Designing a nanobody against a PolB-like exonuclease domain protein

This site asked a binder to cover hydrophobic side chains flanked by charged ones, while also accommodating a loop with exposed polar backbone groups. The target was a predicted 3'-5' exonuclease PolB-like domain-containing protein from a Deltaproteobacteria bacterium. All structures and binding changes here came from a computational model's assessment of each variant's interface, and none was measured.

Target sequence: MKIFFFDIETVPTEQSLRDSGVIGAQILLDEAEIIKKLSLSAATARILCLGYAIEPQPDSPVEILQGEETEIIRSFWKLAADCHLFVGHNILDFDLRFIYQRSIIHQIKPSREIPFTRFRNNPIYDTMHEWSKWGREHASLDLLARALGIPSPKEGLDGSKVYPYYCAGKLPDICDYCKRDVETVRQVYRRLTFAKQSSQSLIV

Starting nanobody: QLQLVESGGGLVQAGGSMRLSCAASRNSPIFMAGWHRQAPGKQRELVAKIIARSADYADSVKGRFTISRDNTKNTVYLQMNSLKVEDTAVYYCAAESIDTLRGYWGQGTQVTVSS

A model of the two together, with the target as the first chain:
Amino acid sequence: MKIFFFDIETVPTEQSLRDSGVIGAQILLDEAEIIKKLSLSAATARILCLGYAIEPQPDSPVEILQGEETEIIRSFWKLAADCHLFVGHNILDFDLRFIYQRSIIHQIKPSREIPFTRFRNNPIYDTMHEWSKWGREHASLDLLARALGIPSPKEGLDGSKVYPYYCAGKLPDICDYCKRDVETVRQVYRRLTFAKQSSQSLIV
Amino acid sequence: QLQLVESGGGLVQAGGSMRLSCAASRNSPIFMAGWHRQAPGKQRELVAKIIARSADYADSVKGRFTISRDNTKNTVYLQMNSLKVEDTAVYYCAAESIDTLRGYWGQGTQVTVSS
């Protein structure tokens, strides 16, 4: 069983920044809230980077896809083609949906069908919904990791700061935070499923 | 907290050129920056701003002024060419800190264009 853990970081498209007035004759104040809103929609934003890890290699390093969005999307579908389970935090409502929507915009055919079925954990295992048991609770990944005692060396990168970081030439930092989030999702998944660690298991 | 220090102002004849500099605190990287000006008896107005690689200008300065930034020095520049008497104002640097996502202002530098 191949498990695909992933997370994306997004930024507004140049056109959406112009359409909203962030680029143009806007004043300097209050642009941060507009940028945050634009970054949440595939119609107004694009994938900046995608972090992933694929099991059954339990200690597999987290990898980063970055650069041209079309190449990120093509690489995602190539990797996804033979995976059985897709795991992430809020991926049902954001990351995986965003990837599909950007695939449509670029006319890149998905390599497979992944049904977006609510109240299920296969083939999409969303750690936010599995933690809440599909309730109204929306625990952040950082909050959930802290509740589970999963080590987090620093605060994560708030999504509202992704575009400011990108503008400041801090793409490597964004990618590092993305990789940390994927590793955190992997550890959260193991806790939620009562899965055995890569260390020995004495089942036999 | 971000600190902004403007320099480069002074007296210049009409038709001349001048470059303003705005140095930001090295440990406080900036997200976006801009220049505003306030002429005597008038309200402060945006002159130019820069976010990422995109620069925007007030109509009154397009083609004459150029905003740029040097991220290694954490400094923003305003190159002002073909200066007019109407460009006489106190010029203020403004920038948003990445860390706080809040705007900060410099103390201002006087630019005087004589005929």

Residues are numbered sequentially along each chain, not by an antibody scheme. In the starting model, binder Phe31 in CDR1 lay between two helical parts of the target, touching Ile35 on one and Pro164 and Cys167 on the other. In CDR2, binder Lys49 and Asp56 hydrogen-bonded to the backbone of the target's Gly21 to Leu28 loop, and Lys49 also formed a salt bridge with target Glu31. CDR3 rested against target Lys161, Pro164 and Tyr165. All substitutions below were in the binder.

1. Ile98Phe, in CDR3, underperformed the starting design in silico. The isoleucine had rested against target Pro164 and Tyr165, but with phenylalanine the model could not place the binder reliably. The ring may have been too bulky, although there were no trustworthy contacts to confirm this.

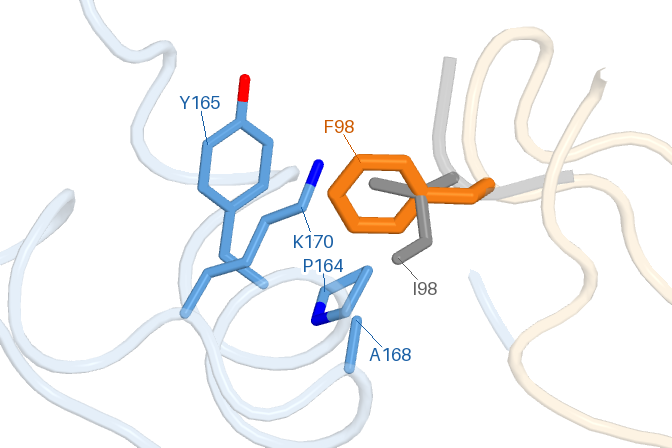
Ile98Phe, with the old side chain in gray, the new one in orange, and target Pro164, Tyr165, Ala168 and Lys170 in blue. Each close-up shows one of several predicted models, with close polar atoms joined by dashes; some don't hold up in repeat predictions, and the text doesn't count them.

2. Phe31Met, in CDR1, was predicted to weaken binding relative to the start. Phenylalanine had contacted target Ile35, Pro164 and Cys167, whereas the methionine variant gave no dependable binding geometry. A flexible chain was plausibly a poor replacement for a rigid aromatic face on this patch.

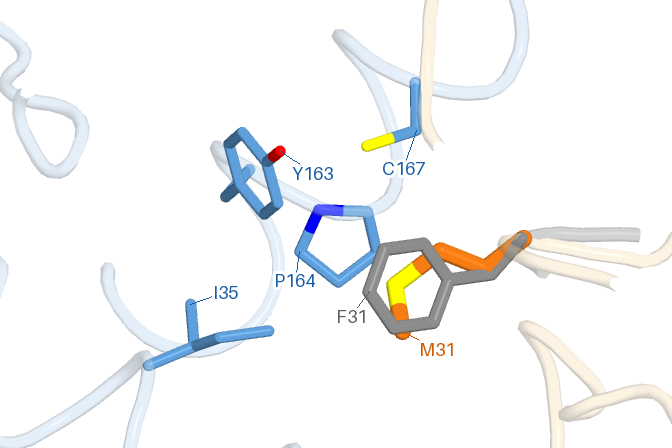
Phe31Met beside target Ile35, Tyr163, Pro164 and Cys167.

3. With Phe31Trp, predicted affinity increased greatly, and this became the best design so far. Tryptophan kept the contacts with target Ile35, Pro164 and Cys167 and added Tyr163, suggesting that the larger indole filled the space between the helices more completely. Elsewhere, binder Lys49 gained a hydrogen bond to the backbone of target Ala25, binder Asp59 gained one to target Gln26, and binder Glu96 no longer sat near the like charge of target Glu31.

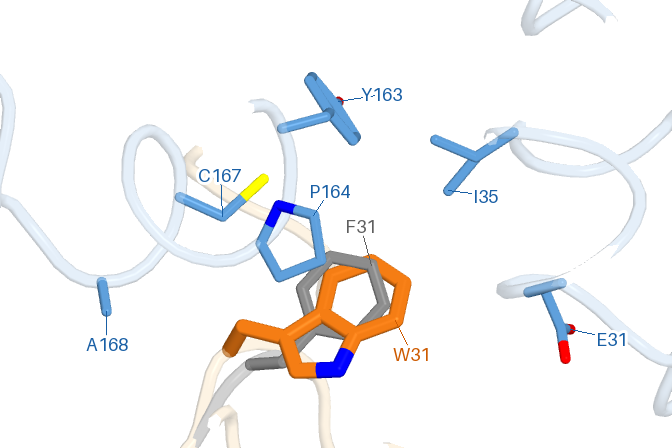
Phe31Trp among target Glu31, Ile35, Tyr163, Pro164 and Cys167.

4. Trp31Leu underperformed that new design by a wide margin in silico. The indole had reached from target Ile35 to Tyr163, Pro164 and Cys167, but with leucine the modelled complex was too uncertain to interpret. Hydrophobicity alone was apparently insufficient, and tryptophan stayed.

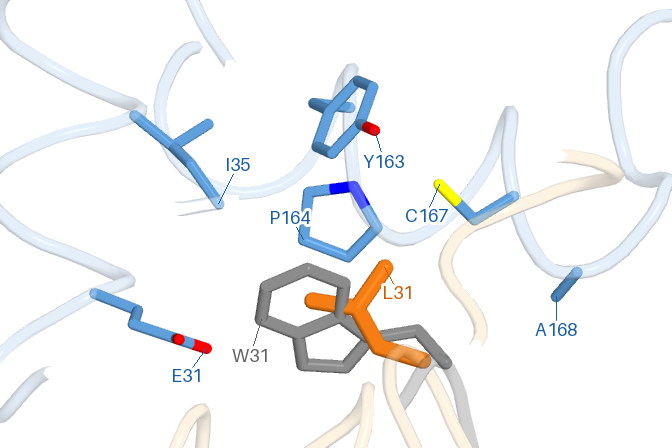
Trp31Leu with target Ile35, Tyr163, Pro164 and Cys167.

5. Asp56Asn, in CDR2, decreased predicted affinity. Asparagine still touched target Gly24 but lost the aspartate's hydrogen bond to that residue's backbone, and the bond between binder Asp59 and target Gln26 also disappeared. A carboxylate generally accepts hydrogen bonds from backbone NH groups more strongly than a neutral amide does, which may explain why such similar shapes fared differently.

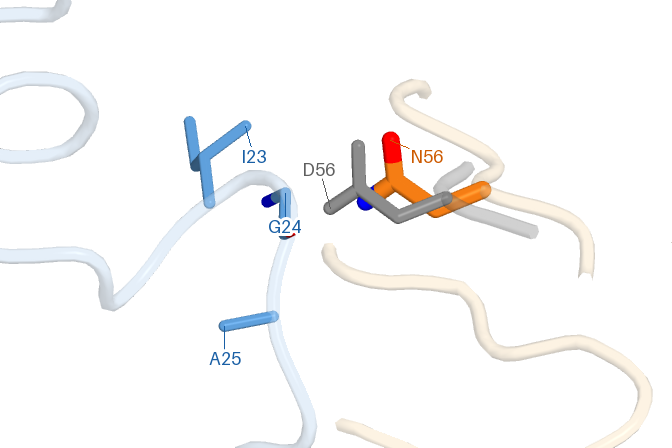
Asp56Asn next to target Ile23, Gly24 and Ala25.

6. Ser54Tyr, also in CDR2, was predicted to strengthen binding and was carried forward with Trp31. Serine had touched only target Ile23. Tyrosine kept that contact and extended to target Glu14, lying against it and forming a hydrogen bond, while neighboring binder Arg53 gained a salt bridge to the same glutamate. A ring tipped with a hydroxyl seemed well suited to this mixed surface, enough to outweigh losses elsewhere, including binder Ile51's contact with target Ile23.

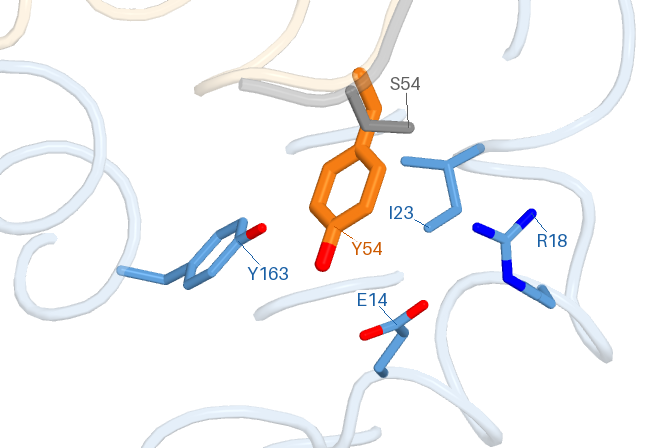
Ser54Tyr with target Glu14, Arg18, Ile23 and Tyr163.

7. Asp56Ser underperformed the best design so far in silico. In that design, aspartate contacted both target Gly24 and Ala25 and hydrogen-bonded to their backbone. Serine preserved the interactions with Gly24 alone, so the shorter, neutral side chain probably engaged too little of the loop. Aspartate was retained.

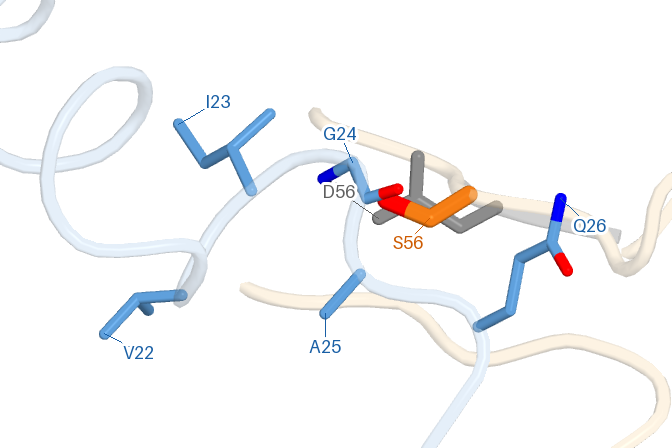
Asp56Ser along target Val22, Ile23, Gly24, Ala25 and Gln26.

8. Predicted affinity increased with Ile98Ala, which joined Trp31 and Tyr54 in the best design so far. Alanine still touched target Pro164 and Tyr165, and the adjacent binder Asp99 gained a hydrogen bond to Tyr165. Together with the phenylalanine result, this suggested that bulk at position 98 hindered CDR3 from settling against the helix.

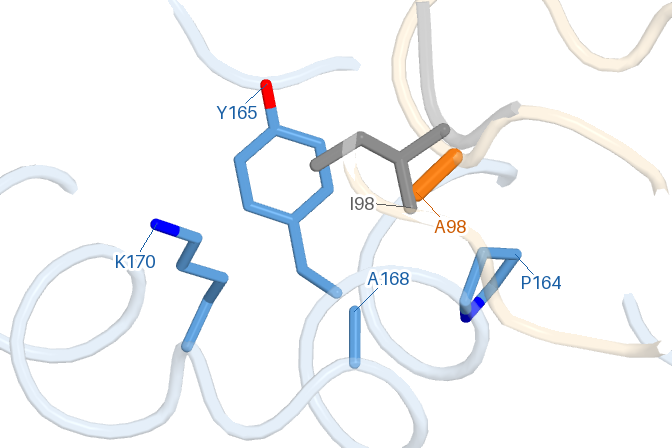
Ile98Ala facing target Pro164, Tyr165, Ala168 and Lys170.

9. Ala98Asp was predicted to weaken binding sharply. Aspartate kept the contacts with target Pro164 and Tyr165, reached Ala168 and even formed a salt bridge with Lys170. However, binder Ile51 lost touch with target Val22 and Tyr163, and binder Asn71 with target Ala168. The cost of stripping water from a carboxylate beside proline and tyrosine rings may have exceeded anything the salt bridge returned. Alanine stayed.

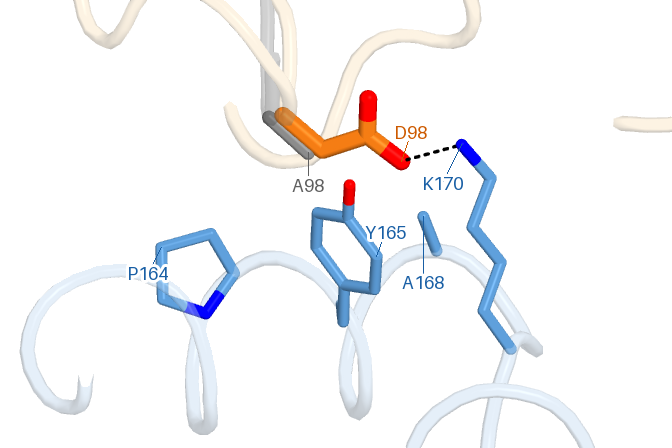
Ala98Asp near target Pro164, Tyr165, Ala168 and Lys170.

10. Ala52Gly, in CDR2, outperformed the best design so far in silico and was kept. Alanine had sat against target Cys167, which glycine only grazed, and binder Ile51 lost its contact with target Tyr163. These contacts did not explain the gain. Removing the methyl group may have relieved crowding or allowed a more comfortable backbone conformation.

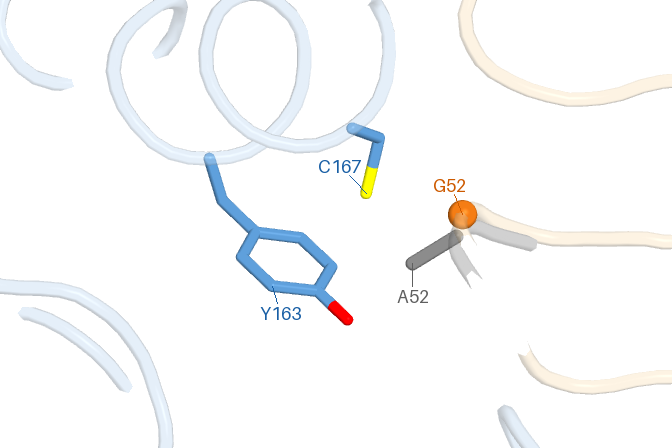
Ala52Gly beside target Tyr163 and Cys167.

11. Trp31Ile caused a large decrease in predicted affinity. By this stage tryptophan touched target Glu31, Ala32, Ile35, Tyr163, Pro164 and Cys167, of which isoleucine reached only Ala32 and Pro164. Binder Leu101 also came away from target Lys161 and Pro164. New hydrogen bonds from binder Asp59 and Asn71 did not rescue the variant, probably because the short, branched side chain left much of the patch uncovered.

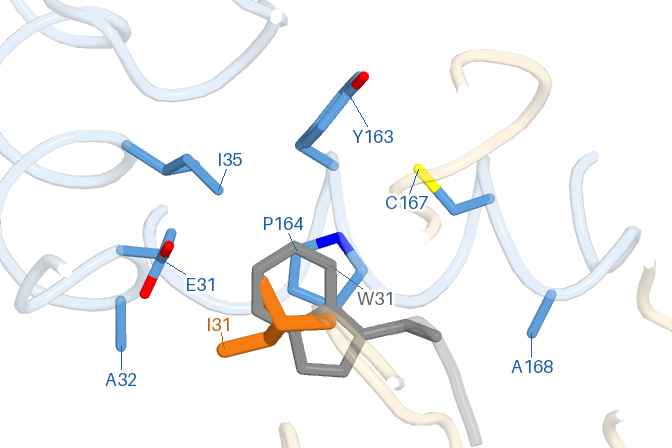
Trp31Ile among target Glu31, Ala32, Ile35, Tyr163, Pro164 and Cys167.

12. Asp56Trp left predicted affinity essentially unchanged and was not adopted. Tryptophan gave up the hydrogen bond to the backbone of target Gly24 but lay along Gly24, Ala25 and now Gln26. Broader surface contact may have compensated for the lost polar interaction, a trade that neither asparagine nor serine had offered.

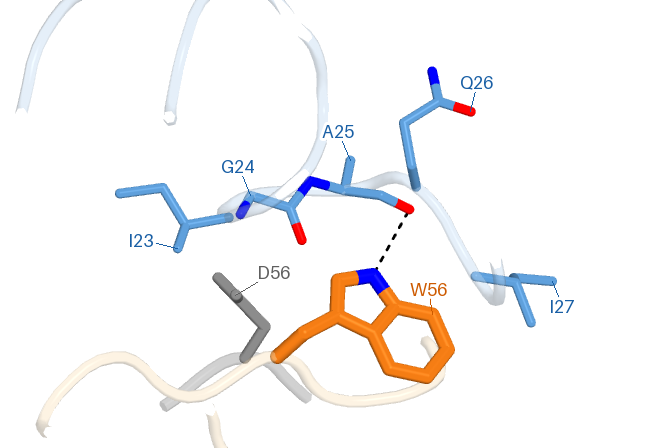
Asp56Trp along the target loop from Ile23 to Ile27.

13. Trp31Met was predicted to weaken binding. Methionine held on to target Ile35, Pro164 and Cys167 but lost Glu31, Ala32 and Tyr163, and binder Glu96 again lay near the negative charge of target Glu31. The chain appeared long enough to span the two helices but too narrow to replace the indole.

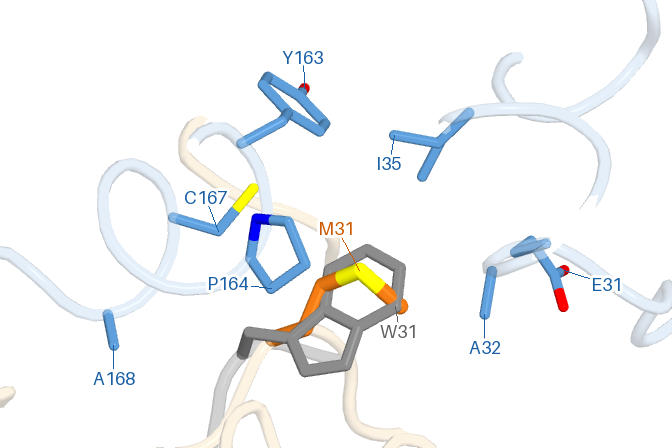
Trp31Met with target Glu31, Ala32, Ile35, Tyr163, Pro164 and Cys167.

14. With Trp31Val, predicted affinity decreased steeply. Of the tryptophan's partners, valine retained only target Pro164, and the like-charge approach between binder Glu96 and target Glu31 appeared here too. As with isoleucine, a compact side chain branching close to the backbone seemed to lack the necessary reach.

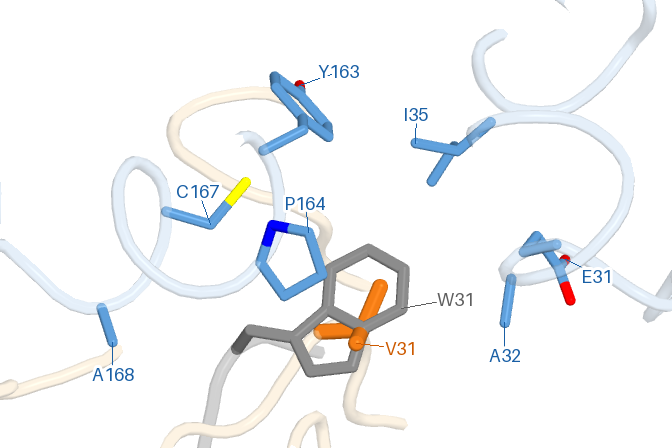
Trp31Val facing target Glu31, Ala32, Ile35, Tyr163, Pro164 and Cys167.

15. Gly52Ile heavily underperformed the best design so far in silico. Where glycine had just brushed target Cys167, isoleucine pressed against both Tyr166 and Cys167, while binder Asp56 lost its contact with target Ala25. Since glycine had also beaten alanine, a likely reading was that a side chain here disturbed the fit of CDR2, even while making contacts of its own.

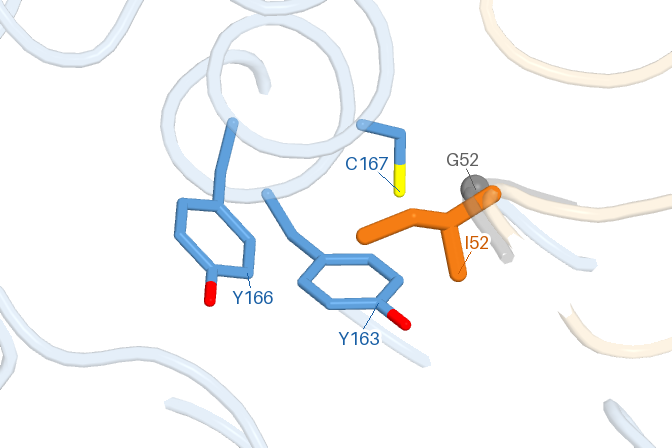
Gly52Ile next to target Tyr163, Tyr166 and Cys167.

16. Trp31Leu, now tried alongside Gly52, Tyr54 and Ala98, decreased predicted affinity, though less severely than in trial 4. This time the complex could be interpreted: leucine touched target Ala32, Ile35, Pro164 and Cys167 but missed the tryptophan's contacts with Glu31 and Tyr163. Binder Glu96 also sat near target Glu31. Like methionine, leucine seemed to cover only part of the surface available to the indole.

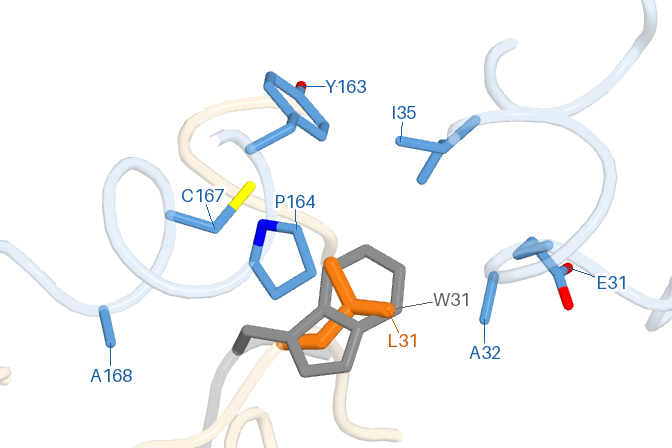
Trp31Leu among target Glu31, Ala32, Ile35, Tyr163, Pro164 and Cys167.

17. Pro29Leu, in CDR1, performed about as well as the best design so far in silico and was not kept. Leucine preserved the proline's contact with target Lys170 and added Tyr165. The extra hydrophobic contact apparently brought little net benefit at this position.

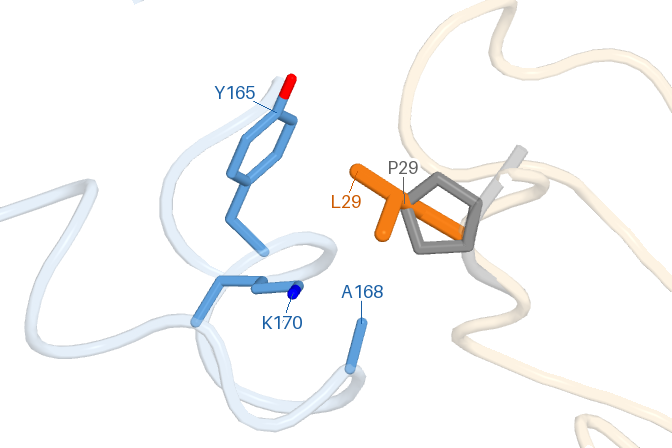
Pro29Leu near target Tyr165, Ala168 and Lys170.

The best design overall combined Phe31Trp, Ala52Gly, Ser54Tyr and Ile98Ala. It far outperformed the starting nanobody in silico, and its interface was modelled with confidence.

Final nanobody: QLQLVESGGGLVQAGGSMRLSCAASRNSPIWMAGWHRQAPGKQRELVAKIIGRYADYADSVKGRFTISRDNTKNTVYLQMNSLKVEDTAVYYCAAESADTLRGYWGQGTQVTVSS

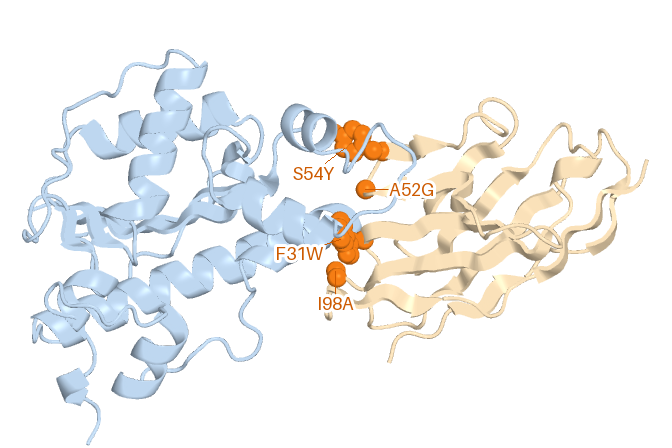
The whole final complex, with the target in pale blue, the binder in pale orange and the side chains that differ from the start as orange spheres.

Above all, the predictions favored a broad aromatic side chain at binder position 31. Tryptophan there bridged target Glu31, Ala32 and Ile35 on one helix and Tyr163, Pro164 and Cys167 on the other, and it was the only residue tried at that position seen to reach Tyr163. They also favored tyrosine at binder position 54, which touched target Ile23 and joined binder Arg53 in engaging target Glu14. At binder position 56, aspartate suited the target loop's backbone, and tryptophan did about as well. Small residues were preferred against the helix carrying target Pro164 and Cys167, with glycine at binder position 52 and alanine at 98.

Other binder residues supported the modelled interface but were never varied. Lys49 bonded to the target loop's backbone and to target Glu31, His36 and Leu46 covered target Leu28, and Asp99 and Leu101 met the target surface around Lys161, Pro164 and Tyr165.

The predictions argued against aliphatic residues at binder position 31, particularly valine and isoleucine, as well as bulk at 52, phenylalanine or aspartate at 98, and asparagine or serine at 56. They favored filling space at 31 and 54 and leaving room at 52 and 98, where added contacts, even a salt bridge, came with much lower predicted affinity.